Mutating a minibinder against a Flavobacterium helix-turn-helix protein

The target is a helix-turn-helix protein from Flavobacterium.

Target sequence: MEIGIKIKRLRERAKISQMELSTVLGISQTKLCNIESNEDKSIDFILMNKVCHYFKVGFNYFLEEISEFEDQKKNGLSNSDWQNNFPERIIEQINALIVDNKVKEKQIEELLAKIAELQSKK

Starting minibinder: SPEEAVEFAINMGKQVKDSVIELLRRKIAEAEEEEPEEILSDEDIEFIEEASENSKFFMDILKNL

Folding the sequences together gives this model.
Amino acid sequence: MEIGIKIKRLRERAKISQMELSTVLGISQTKLCNIESNEDKSIDFILMNKVCHYFKVGFNYFLEEISEFEDQKKNGLSNSDWQNNFPERIIEQINALIVDNKVKEKQIEELLAKIAELQSKK
Amino acid sequence: SPEEAVEFAINMGKQVKDSVIELLRRKIAEAEEEEPEEILSDEDIEFIEEASENSKFFMDILKNL
Repeated sequence: MEIGIKIKRLRERAKISQMELSTVLGISQTKLCNIESNEDKSIDFILMNKVCHYFKVGFNYFLEEISEFEDQKKNGLSNSDWQNNFPERIIEQINALIVDNKVKEKQIEELLAKIAELQSKK
Repeated sequence: SPEEAVEFAINMGKQVKDSVIELLRRKIAEAEEEEPEEILSDEDIEFIEEASENSKFFMDILKNL
């Protein structure tokens, strides 16, 4: 199930309009409409975090298909095919993200240390 | 599809720490110009802590594929 359809489902269960939800999320009604119809797939982390907070769901709600994939893998269904189901591009992106994540952790530590220094001089 | 869910997790995992870095850089720039009494608000701290949890969540999912 696509991300936008899951957002639409949450909104309809809460019985609020696209105008009400778009106001809460700080986006235009048109952008929300395009997201829910899956015409706009560029949904950033800040927006998704607001969605999760408003509807009181975790990000796992949007990732249920990964659990299905893991279940098929554990059951041995089409082992070699499932073990290689993802394009090499996706595997490379995961490996790059792991490395990038460690670099950004260090950057965040340095920025926090700078803030602590600035705060102490006051 | 599982591929789409993985791509979403990659995209979110990529952006989580960038969002924290952007916030921290903005707060430093503001502090250097305006000298506020508190550089990070309680809301900023909550966001940073939550982002750490979310980053770990996305990375754990992706490492176990």

Every structure and binding outcome described here was predicted by computation, and none was measured.

1. N11→M + E50→S left the modelled interaction about as strong as in the starting design. Binder position 11 only grazed target I43 with either side chain. The binder's E50 had hydrogen-bonded to target N49 and H53, whereas the shorter serine just brushed N49, which suggested that those bonds contributed little. The starting sequence remained the working design.

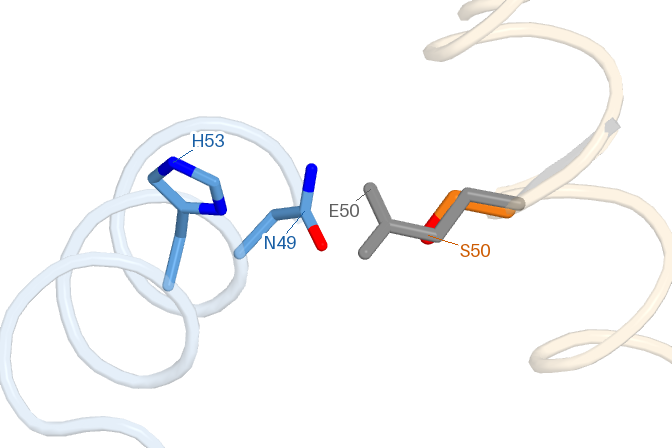
Binder E50→S beside target N49 and H53, with the old side chain gray, the new one orange and target residues blue. These views use one predicted model apiece and draw its polar contacts as dashes; a bond that most other predictions lack is treated as absent in the text.

2. With E3→Q + E32→D + L62→M, predicted binding hardly moved. The binder's Q3 stayed against target F86 and P87 but, being neutral, lost the salt bridge to R89. Shortening binder residue 32 broke its salt bridge to target K114. Meanwhile, the flexible methionine at 62 reached beyond target I94 to L97 and I98. Gains and losses may have cancelled, and the mutant was set aside.

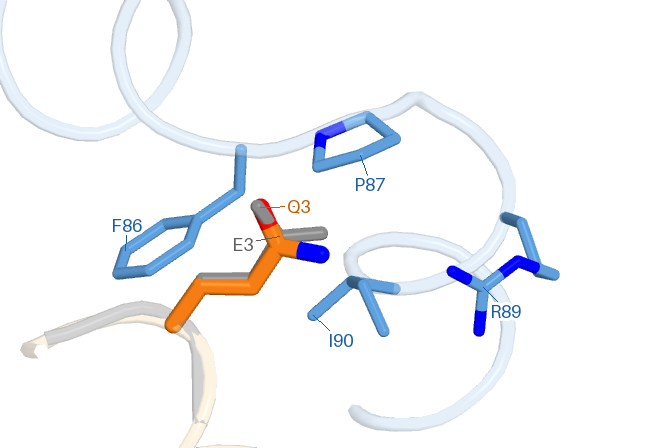
Binder E3→Q with target F86, P87, R89 and I90.

3. E7→G + K14→R made no real difference to the modelled interaction. Glycine at binder position 7 gave up a salt bridge to target R89 and contact with I90. Binder residue 14 left target L97 and hydrogen-bonded through its backbone to K104. As in the previous mutant, a charge pair with R89 appeared dispensable. Neither mutation was kept.

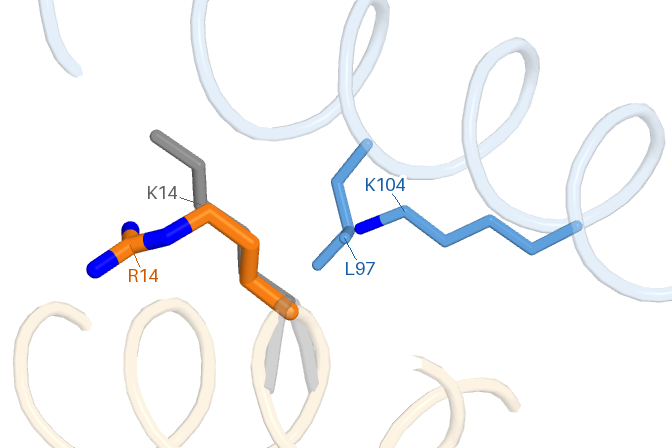
Binder K14→R with target L97 and K104.

4. The modelled interaction became far weaker with F47→Y + F58→W + L65→W. The binder's Y47 still lay against target F45 and I46, and W58 against F59 and L63. At the binder's C-terminus, a loosely placed leucine gave way to a tryptophan touching target I66, F69 and F86, while binder E3 lost its hold on F86 and R89. Crowding near F86 was one possibility, but no single mutation could be blamed. The working design stood.

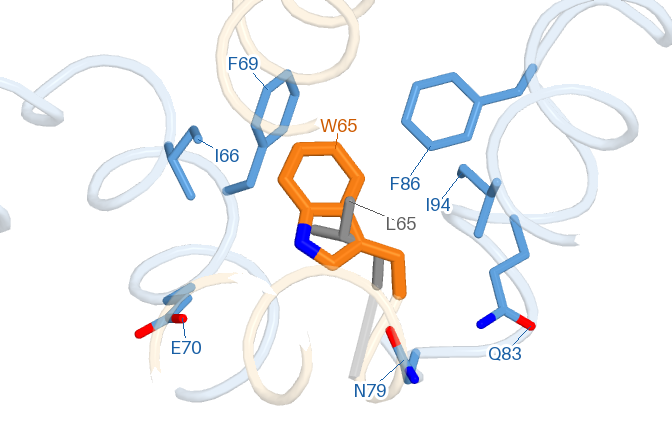
Binder L65→W with nearby target residues, including I66, F69, Q83 and F86.

5. P2→L + E3→I strengthened the modelled interaction. The binder's proline had touched only target F69, but leucine spread across I66, F69 and F86. Isoleucine at binder position 3 kept the F86 contact and dropped those with P87 and R89. Elsewhere, binder A5 met target E65 and binder I61 met target L63. Covering this hydrophobic patch with aliphatic side chains probably outweighed the lost salt bridge, though the two mutations were not separated. This became the working design.

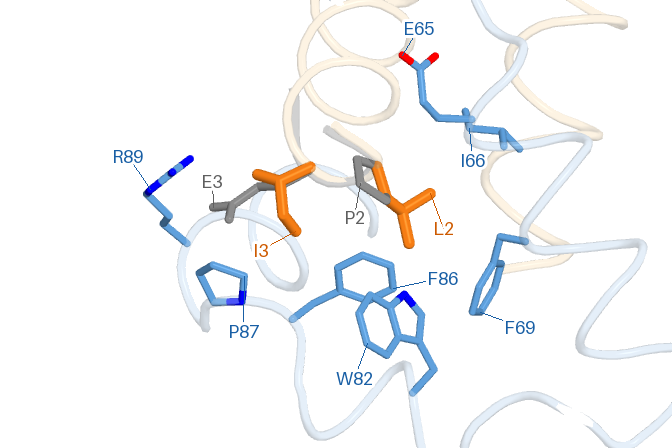
Binder P2→L + E3→I with nearby target residues, including I66, F69, F86, P87 and R89.

6. E4→S + F47→L + L65→A gave a weaker modelled interaction. Serine at binder position 4 replaced a like-charge encounter with target E2 by a hydrogen bond, but binder L47 lost the phenylalanine's contacts with target F45 and I46. In the working design, binder L65 now rested on target F69 and F86, with its backbone bonded to K73; alanine met W82 instead. Either loss of hydrophobic cover could have been responsible, and the mutant was dropped.

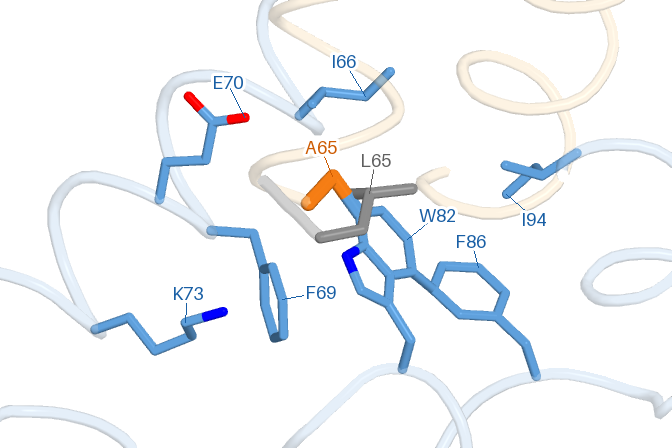
Binder L65→A with nearby target residues, including F69, K73, W82 and F86.

7. Predicted binding weakened with D18→H + L65→G. Histidine at binder position 18 lacked the negative charge that had paired aspartate with target K104. Glycine at 65, having no side chain, gave up target F69 and F86, lost the backbone bond to K73 and merely skimmed D81 and W82. Both losses were plausible causes, and the working design was unchanged.

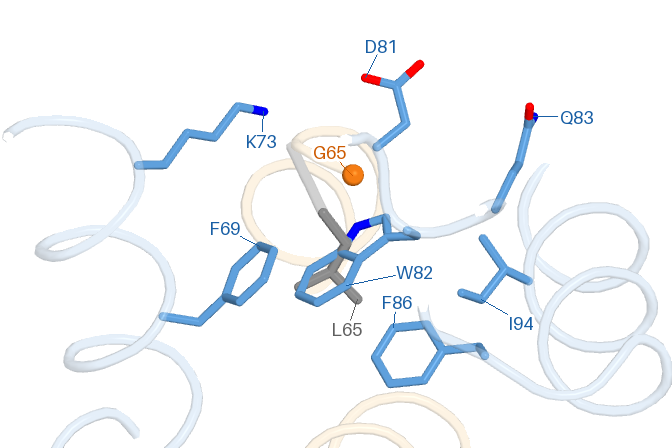
Binder L65→G with nearby target residues, including F69, K73, D81, W82 and F86.

8. E50→S + F57→Y was essentially neutral for the modelled interaction. Binder residue 50 again lost its hydrogen bond to target H53, supporting the idea that this bond mattered little. Tyrosine at binder position 57 met the same target residues as phenylalanine, F59, N60 and L63, so the site seemed to have room for a hydroxyl without rewarding it. The mutations were not carried forward.

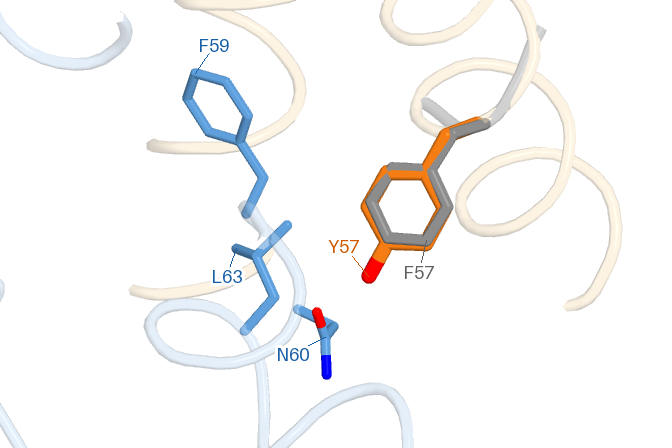
Binder F57→Y with target F59, N60 and L63.

9. After E4→N + A9→V + S55→G, the modelled interaction stayed roughly level. The binder's N4 hydrogen-bonded to target E2, removing the like-charge pairing, and V9 touched target L63 just as alanine had. Glycine at binder position 55 lost the serine's hydrogen bond to target N101. These small polar trades may have offset each other, and the working design stayed as it was.

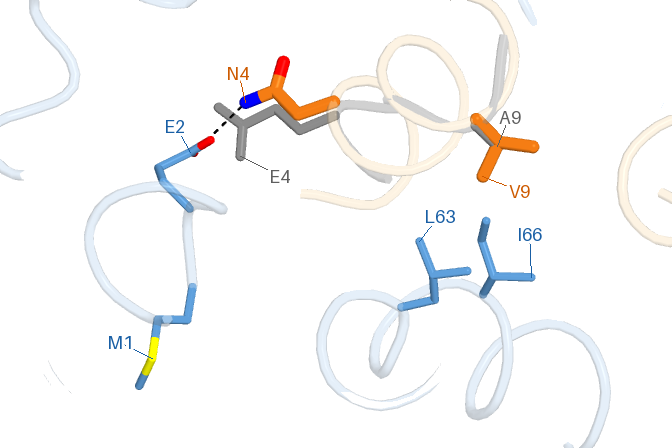
Binder A9→V + E4→N with target M1, E2, L63 and I66.

10. E4→F + F8→A + K17→Y produced no clear change in predicted binding. Shrinking binder F8 removed most of its contact with target I3, M48, F62 and L63, but the new F4 reached target I3 and may have partly compensated. Tyrosine at binder position 17 lay along target N101, K104, E105 and I108 as lysine had, with a hydrogen bond to E105 replacing the salt bridge. The mutant was not adopted.

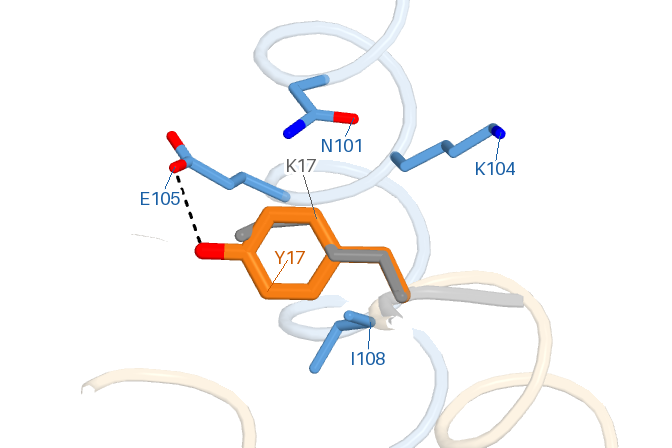
Binder K17→Y with target N101, K104, E105 and I108.

11. I10→W + K14→V + L65→Y made the modelled interaction much weaker. The binder's W10 kept target Q93 and I94, added L97 and hydrogen-bonded to the Q93 backbone. Binder V14 still touched target L97 but lost a backbone bond to K104. Binder Y65 met target F69, W82 and F86 without the bond to K73, and binder F58 and I61 both came away from target L63. The bulky rings may have disturbed the fit of the helices, though the contacts did not clearly account for so large a drop. The mutant was discarded.

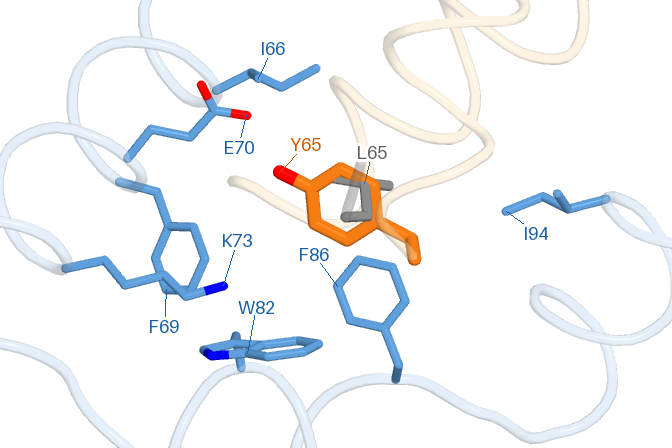
Binder L65→Y with nearby target residues, including F69, K73, W82 and F86.

12. The modelled interaction grew stronger with A9→V + V16→S + S52→R. Binder positions 9 and 16 kept their respective target partners, L63 and F45. The binder's S52 had made no lasting contact, whereas the long, positive arginine lay against target I108 and formed a salt bridge with E109. Binder A51 also reached target F45, and binder N54 hydrogen-bonded to target N49. The arginine offered an appealing explanation, especially as A9→V had already appeared in a neutral mutant, but it was never tested alone. All three mutations entered the working design.

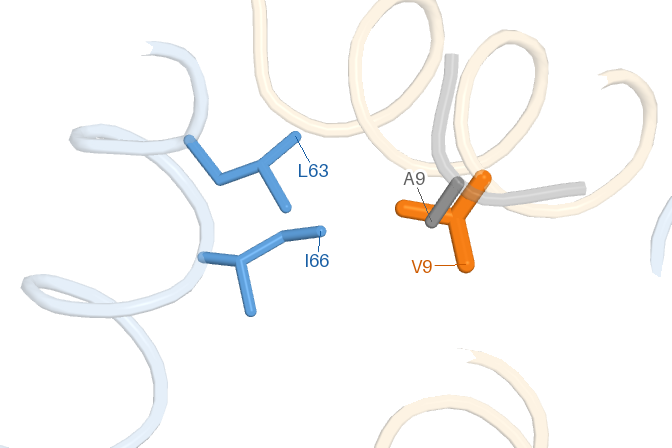
Binder A9→V with target L63 and I66.

13. L2→Y + E37→W + L65→F weakened the modelled interaction. Tyrosine at binder position 2 held target F69 and F86 but lost I66. The binder's W37 lost the loop's backbone hydrogen bond from that position to target Q119. Binder F65 added target I94 to F69 and F86, yet lacked the backbone bond to K73. Rigid rings perhaps fitted the F69 and F86 patch less well than leucines, although the loop change could also have been the cause. None was retained.

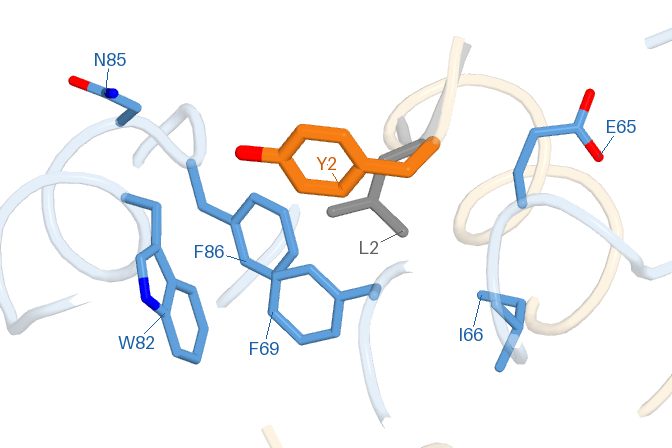
Binder L2→Y with nearby target residues, including I66, F69 and F86.

14. Predicted binding was much the same with K17→L + M59→T. Leucine at binder position 17 gave up the salt bridge to target E105 while adding contact with N101 and I108. Like the earlier tyrosine, it suggested that this position did not need a charge. The short threonine at binder position 59 lost target L97 and I98, perhaps balanced by new hydrogen bonds from binder G13 and S55 to target N101. The working design was kept.

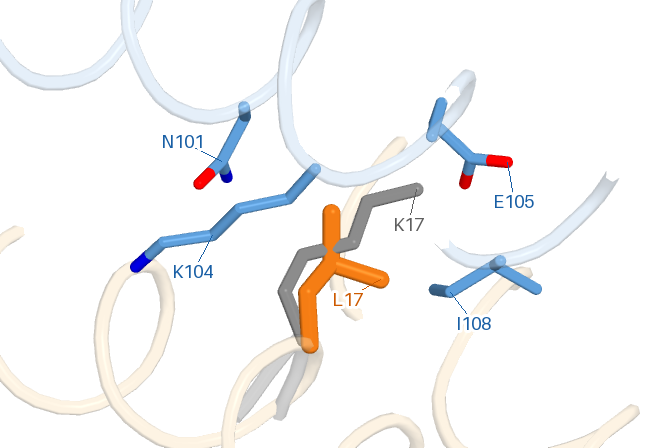
Binder K17→L with target N101, K104, E105 and I108.

15. L2→I + I28→M neither strengthened nor weakened the modelled interaction appreciably. The binder's I2 covered target I66, F69 and F86 just as leucine had, consistent with a site that accepted either branched aliphatic shape. Binder M28 kept target K114 and I115 but lost L111, and the salt bridge between binder E32 and target K114 disappeared. The mutant was passed over.

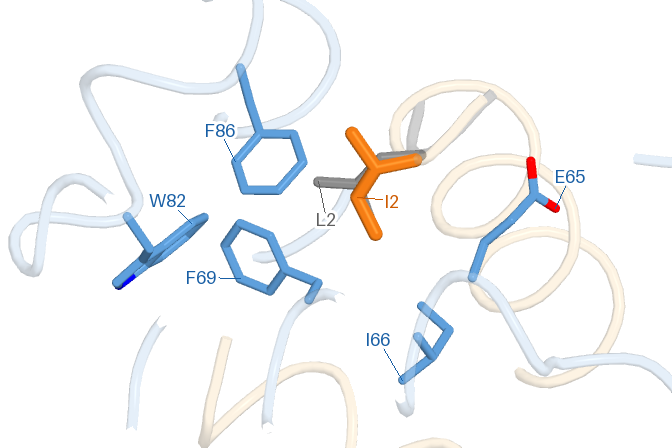
Binder L2→I with nearby target residues, including I66, F69 and F86.

16. E4→W + A5→V resulted in a weaker modelled interaction. The binder's E4, which by now hydrogen-bonded to the backbone of target M1, was replaced by a ring lying against target E2 and K41. Binder V5 added target L63 to E65 and I66. Elsewhere, binder F8, S19 and N54 lost target M1, I46 and N49, respectively. The added bulk may have nudged the binder out of place, although phenylalanine at position 4 had been tolerated alongside a smaller residue 8. Both mutations were left out.

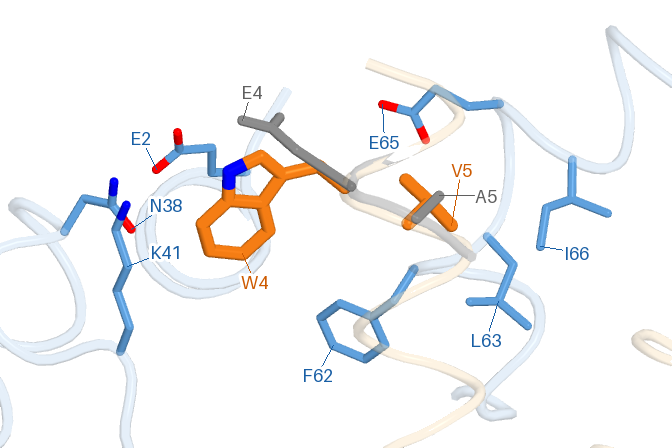
Binder A5→V + E4→W with nearby target residues, including E2, K41, L63, E65 and I66.

The best design overall was mutant 12, carrying P2→L + E3→I + A9→V + V16→S + S52→R. It had stronger predicted binding than the start and a confidently modelled interface.

Final sequence: SLIEAVEFVINMGKQSKDSVIELLRRKIAEAEEEEPEEILSDEDIEFIEEARENSKFFMDILKNL

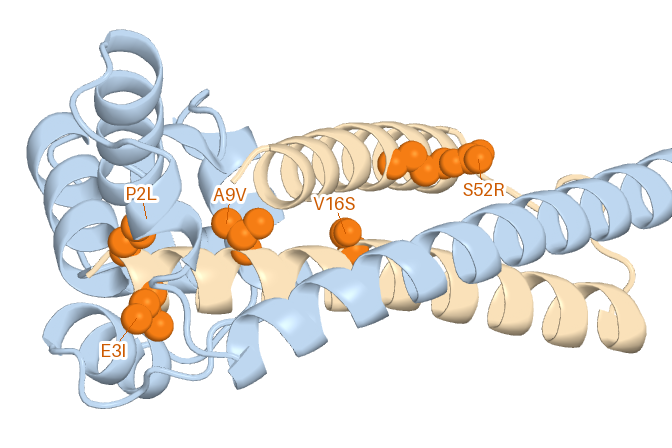
The final complex, with the target pale blue, the binder pale orange and side chains that differ from the start as orange spheres.

The predictions favored hydrophobic cover over several target surfaces. Around target I66, F69 and F86, they favored leucine or isoleucine at binder position 2 and leucine at 65. Binder F8, V9, M12, F47, F57 and F58 covered the region of target F45, I46, M48, F59 and L63, although F8 proved replaceable in one combination. Binder I10, M59 and L62 met target I94, L97 and I98, while V20, I21, L24, I28 and I39 followed the target helix from I108 to L118. Several of these positions were never varied, so their importance was inferred from contacts alone.

Among polar contacts, the predictions favored designs with binder R52 opposite target E109, binder D18 opposite target K104, and backbone bonds to target K73 and Q119. Salt bridges from binder positions 3, 7, 17 and 32, and the hydrogen bonds of binder E50, appeared more expendable.

The predictions argued most consistently against replacing binder L65: every mutant with a smaller or aromatic residue there had weaker modelled binding, though always alongside other mutations. Mutants that altered binder F47 or introduced tryptophan also fared worse, so extra bulk and extra contacts were no guarantee of a stronger predicted interaction.